# Reading a Binding Site on the Peptidase M15A C-Terminal Domain

A tryptophan near the end of the chain is the most distinctive residue of this site. It lies on an edge strand of the target, the peptidase M15A C-terminal domain-containing protein, among small and greasy neighbors.

Target sequence: MTVSTENFNVESDPKLACTCGKVLCDKRAVKQFFLDMLQLVRIDYGLPMIITSGGRCPYHKDELHRSEPADHQKQLGVDVKITGLVMAMKLMAIGAKYGFNAFGINLKAGFIHMGYRPEIGNKIAAWVY

Starting binder, a 67-residue minibinder: QPEDLFAVGGDKEEFKKKLEKALKAKKKKLSPEQREIVEAFLKKDRVEFENREEVARFNEAMLILLQ

The two are predicted to dock like this:
């Protein structure tokens, strides 16, 4: 099943799904409703958003250390390319407006993680890697 | 880039030093609440906000500091 919105789909943004290449990879993509939330952010932000990671299978190298599935494995997280902290701050504010509540900023690698964690209610977590 | 003193490619400790210096220089432009949030962030590398209004206050503070 393919997920898509006006500005995001697996054909144009292949990293919405797991691209780790492992034999057992299920190629899971972000959930459709999560992508709908991201589409609202895209409209409000008004500029292209480049997806550098989305769904991740349990065998993805960056998931092997986890005792429990986190945002990417739950299909409720994306990493978006940033040019710097100003862009990250804008995406965090807009993301929070539309229900995202987990934000991780990696200035070295150049991305912001945007996640949805329904279990924390109205609270919002932000961190720097 | 003129819009971002904290561009991609820096490490976390360099980022924190730049942010701490900016905070000292621009402290009077922030509310007490904003100063507290940024100081907590500098100590812990993370913040938990109670709501999106606090996110907006934090982001406003960060944008002031990033000028």
């Amino acid at each position: 099943m393919t997920v898509s919105t006006e500005n995001f789909n697996v054909e144009s943004d292949p990293k919405l799904a797991c691209t780790c290449g492992k034999v057992l990879c299920d190629k899971r993509a972000v959930k459709q409703f999560f992508l709908d939330m991201l589409q609202l952010v895209r409209i409000d932000y008004g500029l292209p958003m480049i997806i550098t990671s989305g769904g991740r299978c349990p065998y993805h190298k960056d998931e092997l250390h986890r005792s429990e599935p986190a945002d990417h494995q739950k299909q409720l997280g994306v990493d978006v390319k940033i040019t710097g902290l100003v862009m990250a701050m804008k995406l965090m504010a807009i993301g929070a407006k539309y229900g995202f509540n987990a934000f991780g900023i990696n200035l070295k690698a150049g991305f912001i993680h945007m996640g949805y964690r329904p279990e924390i209610g109205n609270k919002i977590a932000a961190w720097v890697y | 880039q003129p819009e971002d003193l904290f561009a991609v490619g820096g490490d976390k400790e360099e980022f924190k030093k730049k942010l701490e210096k900016a905070l000292k220089a621009k402290k009077k432009k922030l509310s007490p609440e904003q100063r507290e949030i940024v100081e907590a962030f500098l100590k812990k590398d993370r913040v938990e906000f109670e709501n999106r209004e606090e996110v907006a206050r934090f982001n406003e503070a960060m944008l002031i500091l990033l000028q």

That tryptophan is the target's Trp127. Its strand, Ile124 to Val128, pairs with a short binder strand, residues 46 to 49, through backbone hydrogen bonds. Beside it, a target helix offers Leu85, Val86, Met89, Met92, Ala93 and Ala96, a mostly hydrophobic face covered by the binder's last helix. The binder's first residues reach the target loops around Ile82 and Leu107.

Structures and effects here are all computed: each effect rests on how a structure prediction model scores the interface, and nothing has been measured. Each variant is compared with the baseline, the best design up to that point.

## 1. Phe49→Leu

Q: Binder Phe49 sits on the strand, where its backbone hydrogen-bonds to target Ile124 and its ring packs against the same residue. What happens with the mutation Phe49→Leu?

A: It is predicted to be beneficial, and the variant becomes the new baseline. The backbone hydrogen bond to Ile124 stays, while the side chain's packing on Ile124 is no longer seen. Nearby, binder Asp45 now packs on Val128. A likely reason is that leucine keeps this spot hydrophobic with less bulk than a phenyl ring.

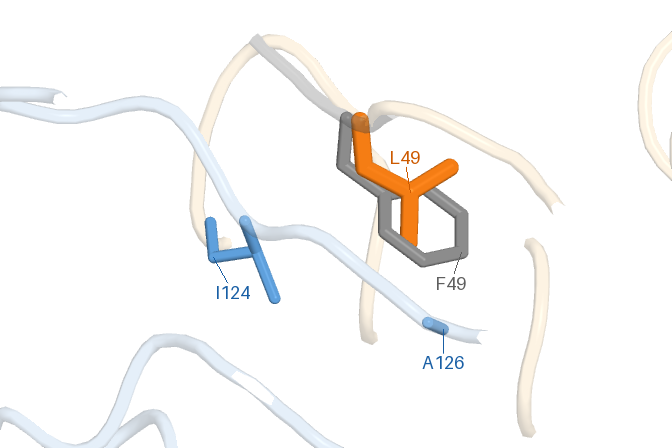
Phe49→Leu near target residues Ile124 and Ala126, with the old side chain in gray, the new one in orange and the target in blue. In every panel, a dashed line is a polar contact in that particular model; only those that persist from model to model count as bonds in the text.

## 2. Val47→Ile

Q: Val47 lies in the middle of the binder strand, its backbone hydrogen-bonded to target Ala126. What does one extra carbon do in Val47→Ile?

A: The modelled interface deteriorates, and the baseline stays as it is. The backbone hydrogen bond to Ala126 survives. Binder Leu63 gains a contact with Met89, but Phe41 loses Trp127 and Asp45 loses Val128. The larger side chain may fit less well here, disturbing neighbors rather than its own hydrogen bond.

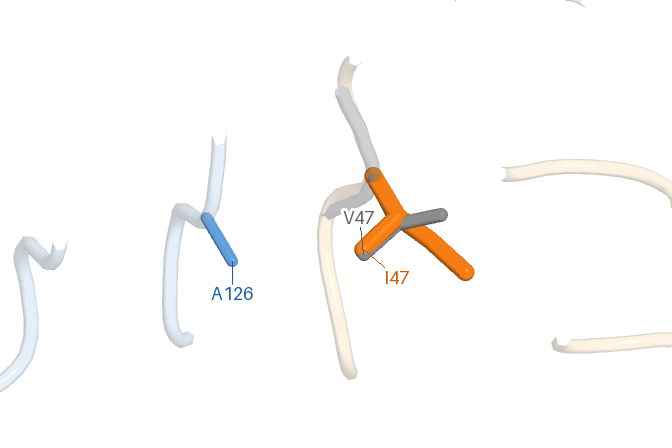
Val47→Ile beside target residue Ala126.

## 3. Leu49→Asn

Q: Position 49 now holds leucine, still hydrogen-bonded through its backbone to target Ile124. Can a polar side chain stand there, as in Leu49→Asn?

A: This mutation is computed to be highly unfavorable, so leucine remains. The model no longer settles on a way to dock the binder, which leaves no reliable contacts to compare. Asparagine is close to leucine in size but polar, so the probable problem is polarity in a spot that accepts both phenylalanine and leucine.

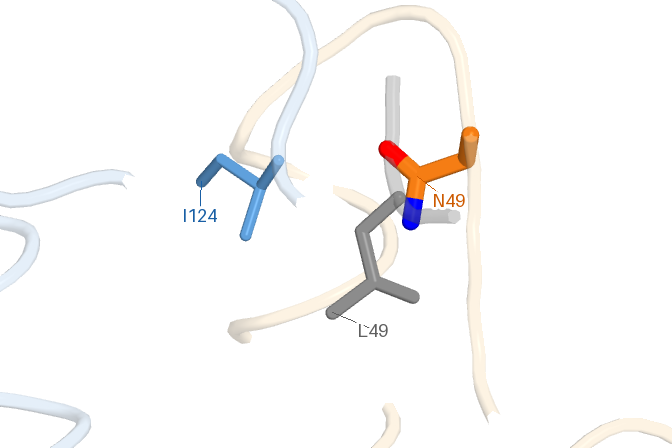
Leu49→Asn beside target residue Ile124.

## 4. Met62→Asn

Q: Met62, on the binder's last helix, packs against target Met89. How does the variant Met62→Asn compare?

A: It is predicted to diminish binding, and the baseline is kept. Asparagine still touches Met89, and Val55 gains a contact with Met92. However, Val8 loses Ile82, Phe58 loses Met89 and Leu66 loses Val86. A shorter, polar side chain is probably a poorer partner for this greasy helix than flexible methionine.

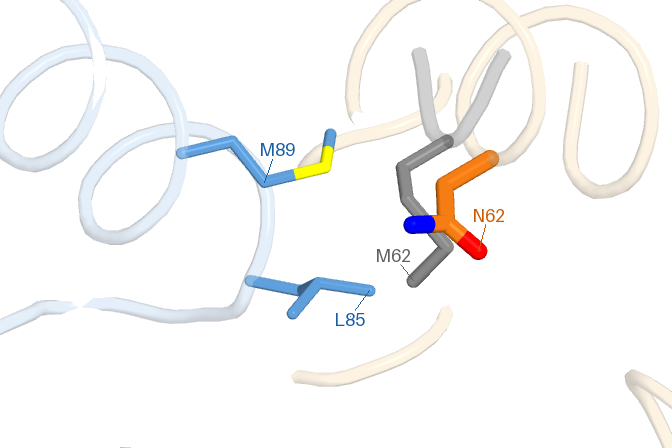
Met62→Asn near target residues Leu85 and Met89.

## 5. Leu66→Lys

Q: Leu66 is near the end of the last helix, packed on target Leu85 and Val86. What follows from placing a charge there, with Leu66→Lys?

A: The effect is predicted to be neutral, and the baseline does not change. Lysine keeps the contact with Val86 but gives up Leu85, which Met62 now reaches instead. Val55 also picks up Met92. Lysine's long hydrocarbon chain can plausibly cover Val86 much as leucine does, despite the charge at its tip.

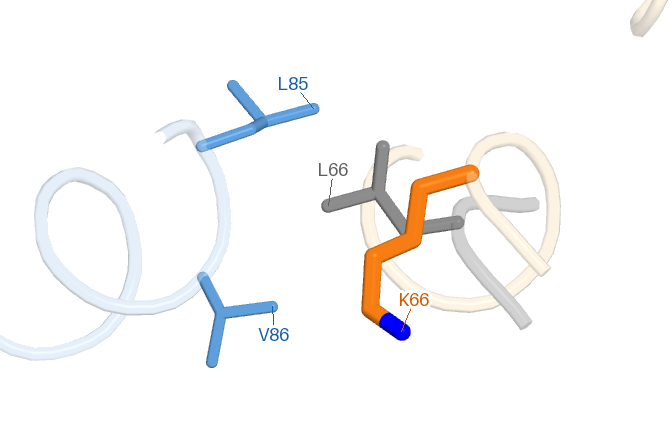
Leu66→Lys near target residues Leu85 and Val86.

## 6. Asp45→His

Q: Asp45 sits in the loop just before the binder strand. Its backbone hydrogen-bonds to target Val128, and its side chain packs on that same valine. What does Asp45→His do?

A: The modelled interface deteriorates badly, and aspartate stays. No dependable docked arrangement emerges, so the fate of the Val128 contacts cannot be read. Histidine differs from aspartate in both size and charge; its bulkier ring may be hard to fit here, though this one variant cannot separate the two.

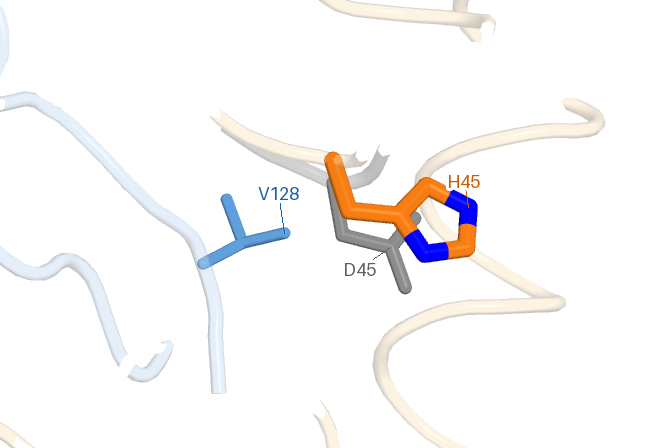
Asp45→His beside target residue Val128.

## 7. Val47→Ser

Q: Back in mid-strand, Val47 still has its backbone hydrogen bond to target Ala126. What if the side chain becomes small and polar, as in Val47→Ser?

A: The mutation is predicted to be severely deleterious, and the baseline keeps its valine. The predicted complex loses its definition, and with it any readable contact at Ala126. Serine could in principle form the same backbone bond, so the loss of valine's hydrophobic bulk is the likelier cause. Isoleucine, larger but still hydrophobic, costs less at this position.

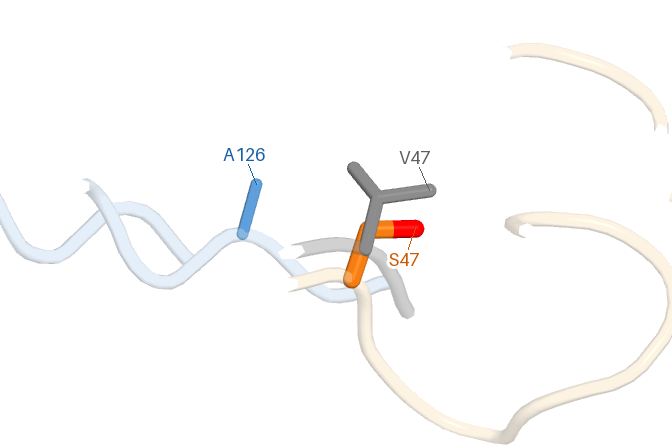
Val47→Ser beside target residue Ala126.

## 8. Asp45→Ala

Q: Asp45 offers target Val128 both a backbone hydrogen bond and side-chain packing. What remains after Asp45→Ala, which removes the charge and most of the side chain?

A: The predicted effect is neutral, so the baseline stands. The backbone hydrogen bond to Val128 is retained and only the side-chain packing disappears. This suggests that aspartate's charge contributes little here, and that losing the charge alone does not account for the poor result with histidine.

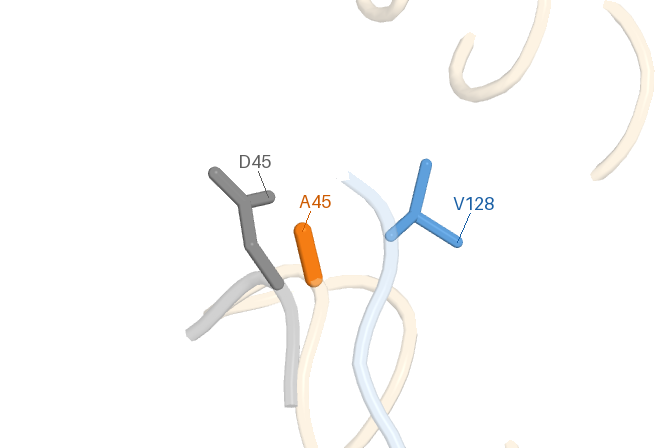
Asp45→Ala beside target residue Val128.

## 9. Phe41→Thr

Q: Phe41, on the binder's third helix, lays its ring against target Trp127 and Val128. How does the interface respond to Phe41→Thr?

A: It is computed to be highly unfavorable, and phenylalanine is retained. The model cannot place the binder with any assurance, so there are no new contacts to list. Threonine is small and partly polar, and it probably cannot replace the broad aromatic surface that covers Trp127.

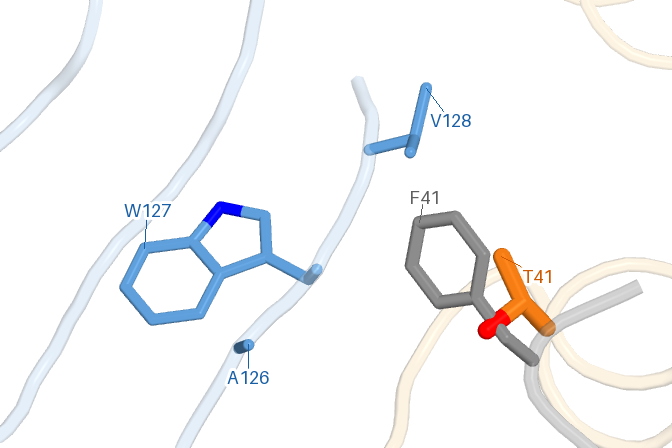
Phe41→Thr near target residues Ala126, Trp127 and Val128.

## 10. Asn51→Ala

Q: Asn51 belongs to the loop between the binder strand and the last helix, and it only grazes target Asn122 and Ile124. Does Asn51→Ala matter?

A: Yes: it is predicted to diminish binding sharply, and the baseline is unchanged. Alanine keeps a faint touch on Asn122 but not on Ile124, and Phe58, farther along, loses Met89. Such small changes do not explain so large a drop. Asn51 may matter more to the binder's own loop than to the target, but the contacts cannot show that.

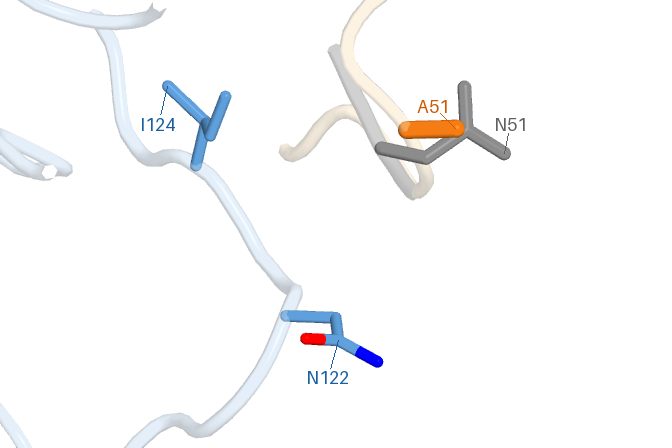
Asn51→Ala near target residues Asn122 and Ile124.

## 11. Val55→Ile

Q: Val55, early in the last helix, packs on target Ala96 and Ile124. What does a slightly longer side chain bring in Val55→Ile?

A: The modelled interface deteriorates, and valine is kept. Yet isoleucine holds Ala96 and Ile124 and adds Met92, while Leu63 gains Met89. The contacts alone therefore do not explain the result. Tight packing that leaves little room for an extra carbon is one possibility, and the lesson is that more contacts need not mean a better predicted interface.

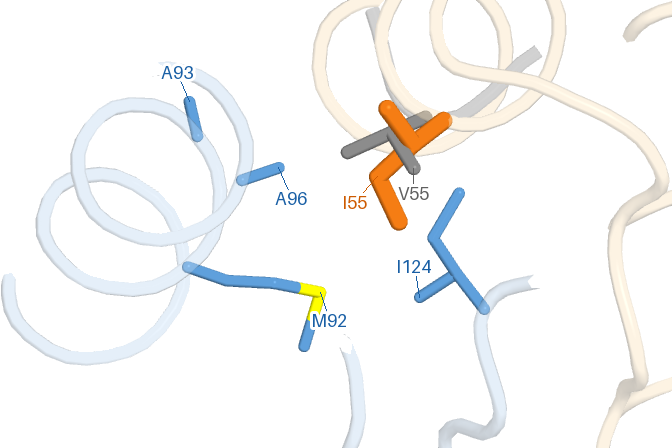
Val55→Ile near target residues Met92, Ala93, Ala96 and Ile124.

## 12. Asp11→Ser

Q: Asp11 lies in the loop ahead of the binder's second helix and has no lasting contact with the target. Can Asp11→Ser change anything?

A: It is predicted to boost binding, and the variant is the new baseline. Serine makes no steady target contact either, and no other contact changes. The mutation swaps a negative charge for a small neutral polar group, but nothing at the interface shows why that helps, so the cause stays open.

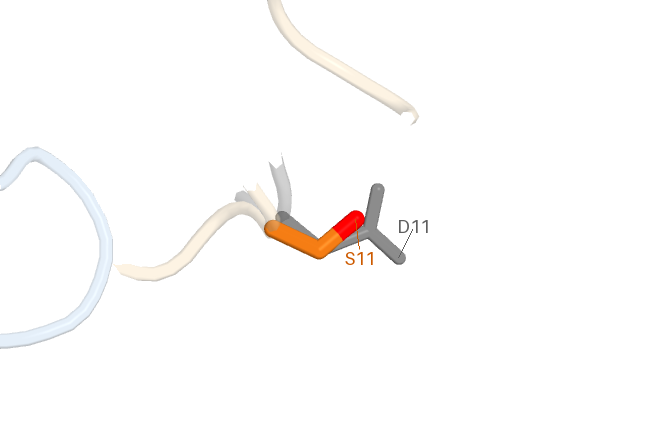
Asp11→Ser, with no target residue close enough to be drawn.

## 13. Asp45→Gly

Q: Position 45 is still aspartate, bonded through its backbone to target Val128 and packed on it. What happens when the side chain is removed entirely, in Asp45→Gly?

A: The mutation is predicted to be deleterious, and the baseline holds. As with alanine, the backbone hydrogen bond to Val128 remains and the side-chain packing goes. Since alanine is neutral with the same contacts, the lost packing is not a sufficient reason. Glycine's extra backbone flexibility in this loop is a plausible one.

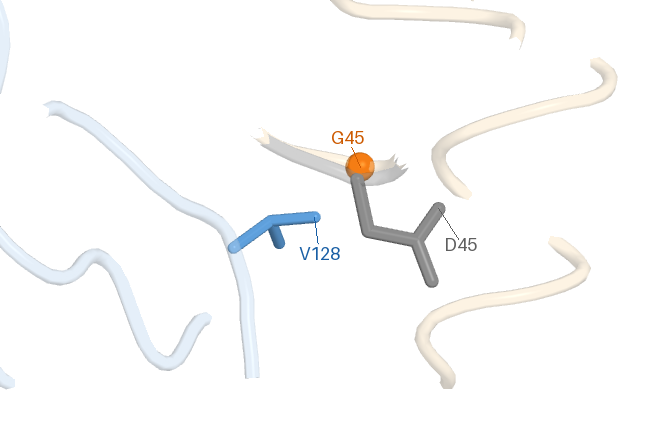
Asp45→Gly beside target residue Val128.

## 14. Leu63→Ala

Q: Leu63, on the last helix, packs on target Val86. What is the effect of trimming it in Leu63→Ala?

A: It is computed to be unfavorable, and leucine stays in the baseline. Alanine has no steady contact with the target. Nearby, Asn59 gives up its side-chain hydrogen bond to the backbone of Met89 while gaining Ala93, and Arg52 loses Ala96. Alanine is probably too short to fill the space leucine occupies against Val86.

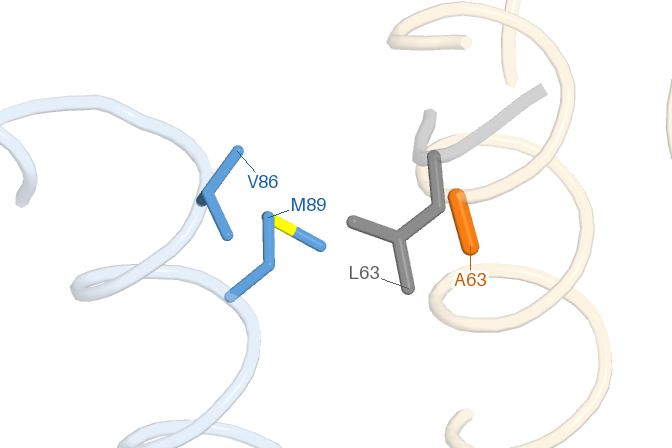
Leu63→Ala near target residues Val86 and Met89.

## 15. Asn59→Val

Q: Asn59, one turn before Leu63, packs on target Met89 and hydrogen-bonds through its side chain to that residue's backbone. What does Asn59→Val trade away, and for what?

A: The variant is predicted to be beneficial and becomes the new baseline. The side-chain hydrogen bond is gone, but valine packs on Met89, Met92 and Ala93. Leu63 also gains Met89, while Phe58 loses it. A hydrophobic side chain probably suits this greasy helix better than a polar one, even at the price of a hydrogen bond.

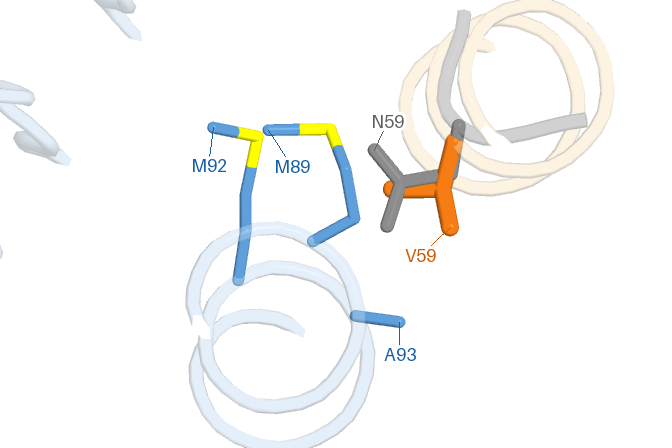
Asn59→Val near target residues Met89, Met92 and Ala93.

## 16. Leu63→Phe

Q: Leu63 now packs on both Val86 and Met89 of the target. Does an aromatic ring do more there, with Leu63→Phe?

A: The predicted effect is neutral, and the baseline keeps leucine. Phenylalanine holds the same two contacts, and Met62 adds Leu85. Both side chains are large and hydrophobic, which is probably what position 63 needs, whereas alanine falls short.

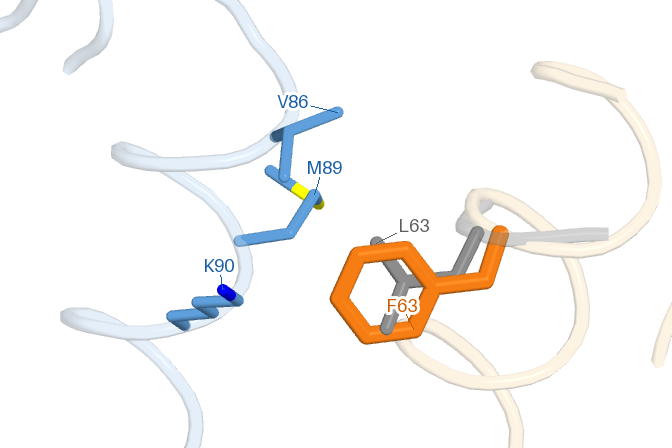
Leu63→Phe near target residues Val86, Met89 and Lys90.

## The best design

The best design carries Phe49→Leu + Asp11→Ser + Asn59→Val. Its modelled interface is far better than that of the starting binder, and its docked arrangement is predicted with confidence.

Best binder sequence: QPEDLFAVGGSKEEFKKKLEKALKAKKKKLSPEQREIVEAFLKKDRVELENREEVARFVEAMLILLQ

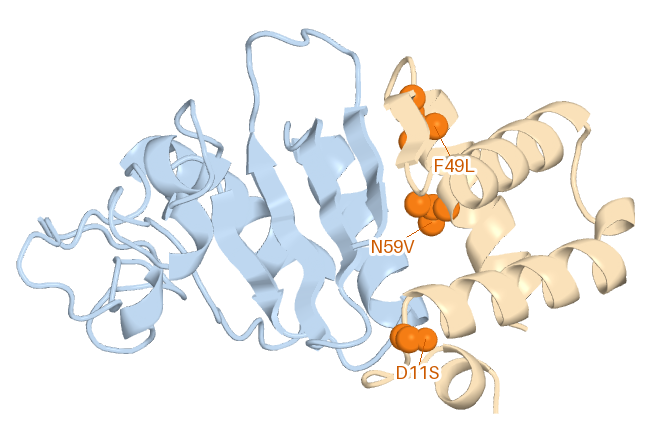
The whole final complex, with the target in pale blue, the binder in pale orange and the side chains that differ from the start as orange spheres.

## What this target wants from a binder

The predictions favor a binder that pairs with the target's edge strand and covers the neighboring helix with hydrophobic side chains. On the strand, position 49 favors leucine over phenylalanine and tolerates asparagine very poorly. Position 47 favors valine: isoleucine is worse and serine far worse. Phe41 covers Trp127 and Val128, and threonine is no substitute; other aromatic residues are untested there.

Along the last helix, position 59 favors valine over asparagine, position 62 favors methionine over asparagine, and position 63 accepts leucine or phenylalanine but not alanine. Valine is preferred to isoleucine at position 55, so added bulk is not always welcome. The helix's end is more forgiving, since position 66 takes leucine or lysine equally well.

In the loops, position 45 accepts aspartate or alanine, while glycine is worse and histidine far worse. Asn51 is best left alone and serine is favored at position 11, although the contacts explain neither. What to avoid, then, is polar replacement in the strand or at the helix's center, and judging a mutation by its number of contacts alone. Whether any of these designs truly binds remains unknown.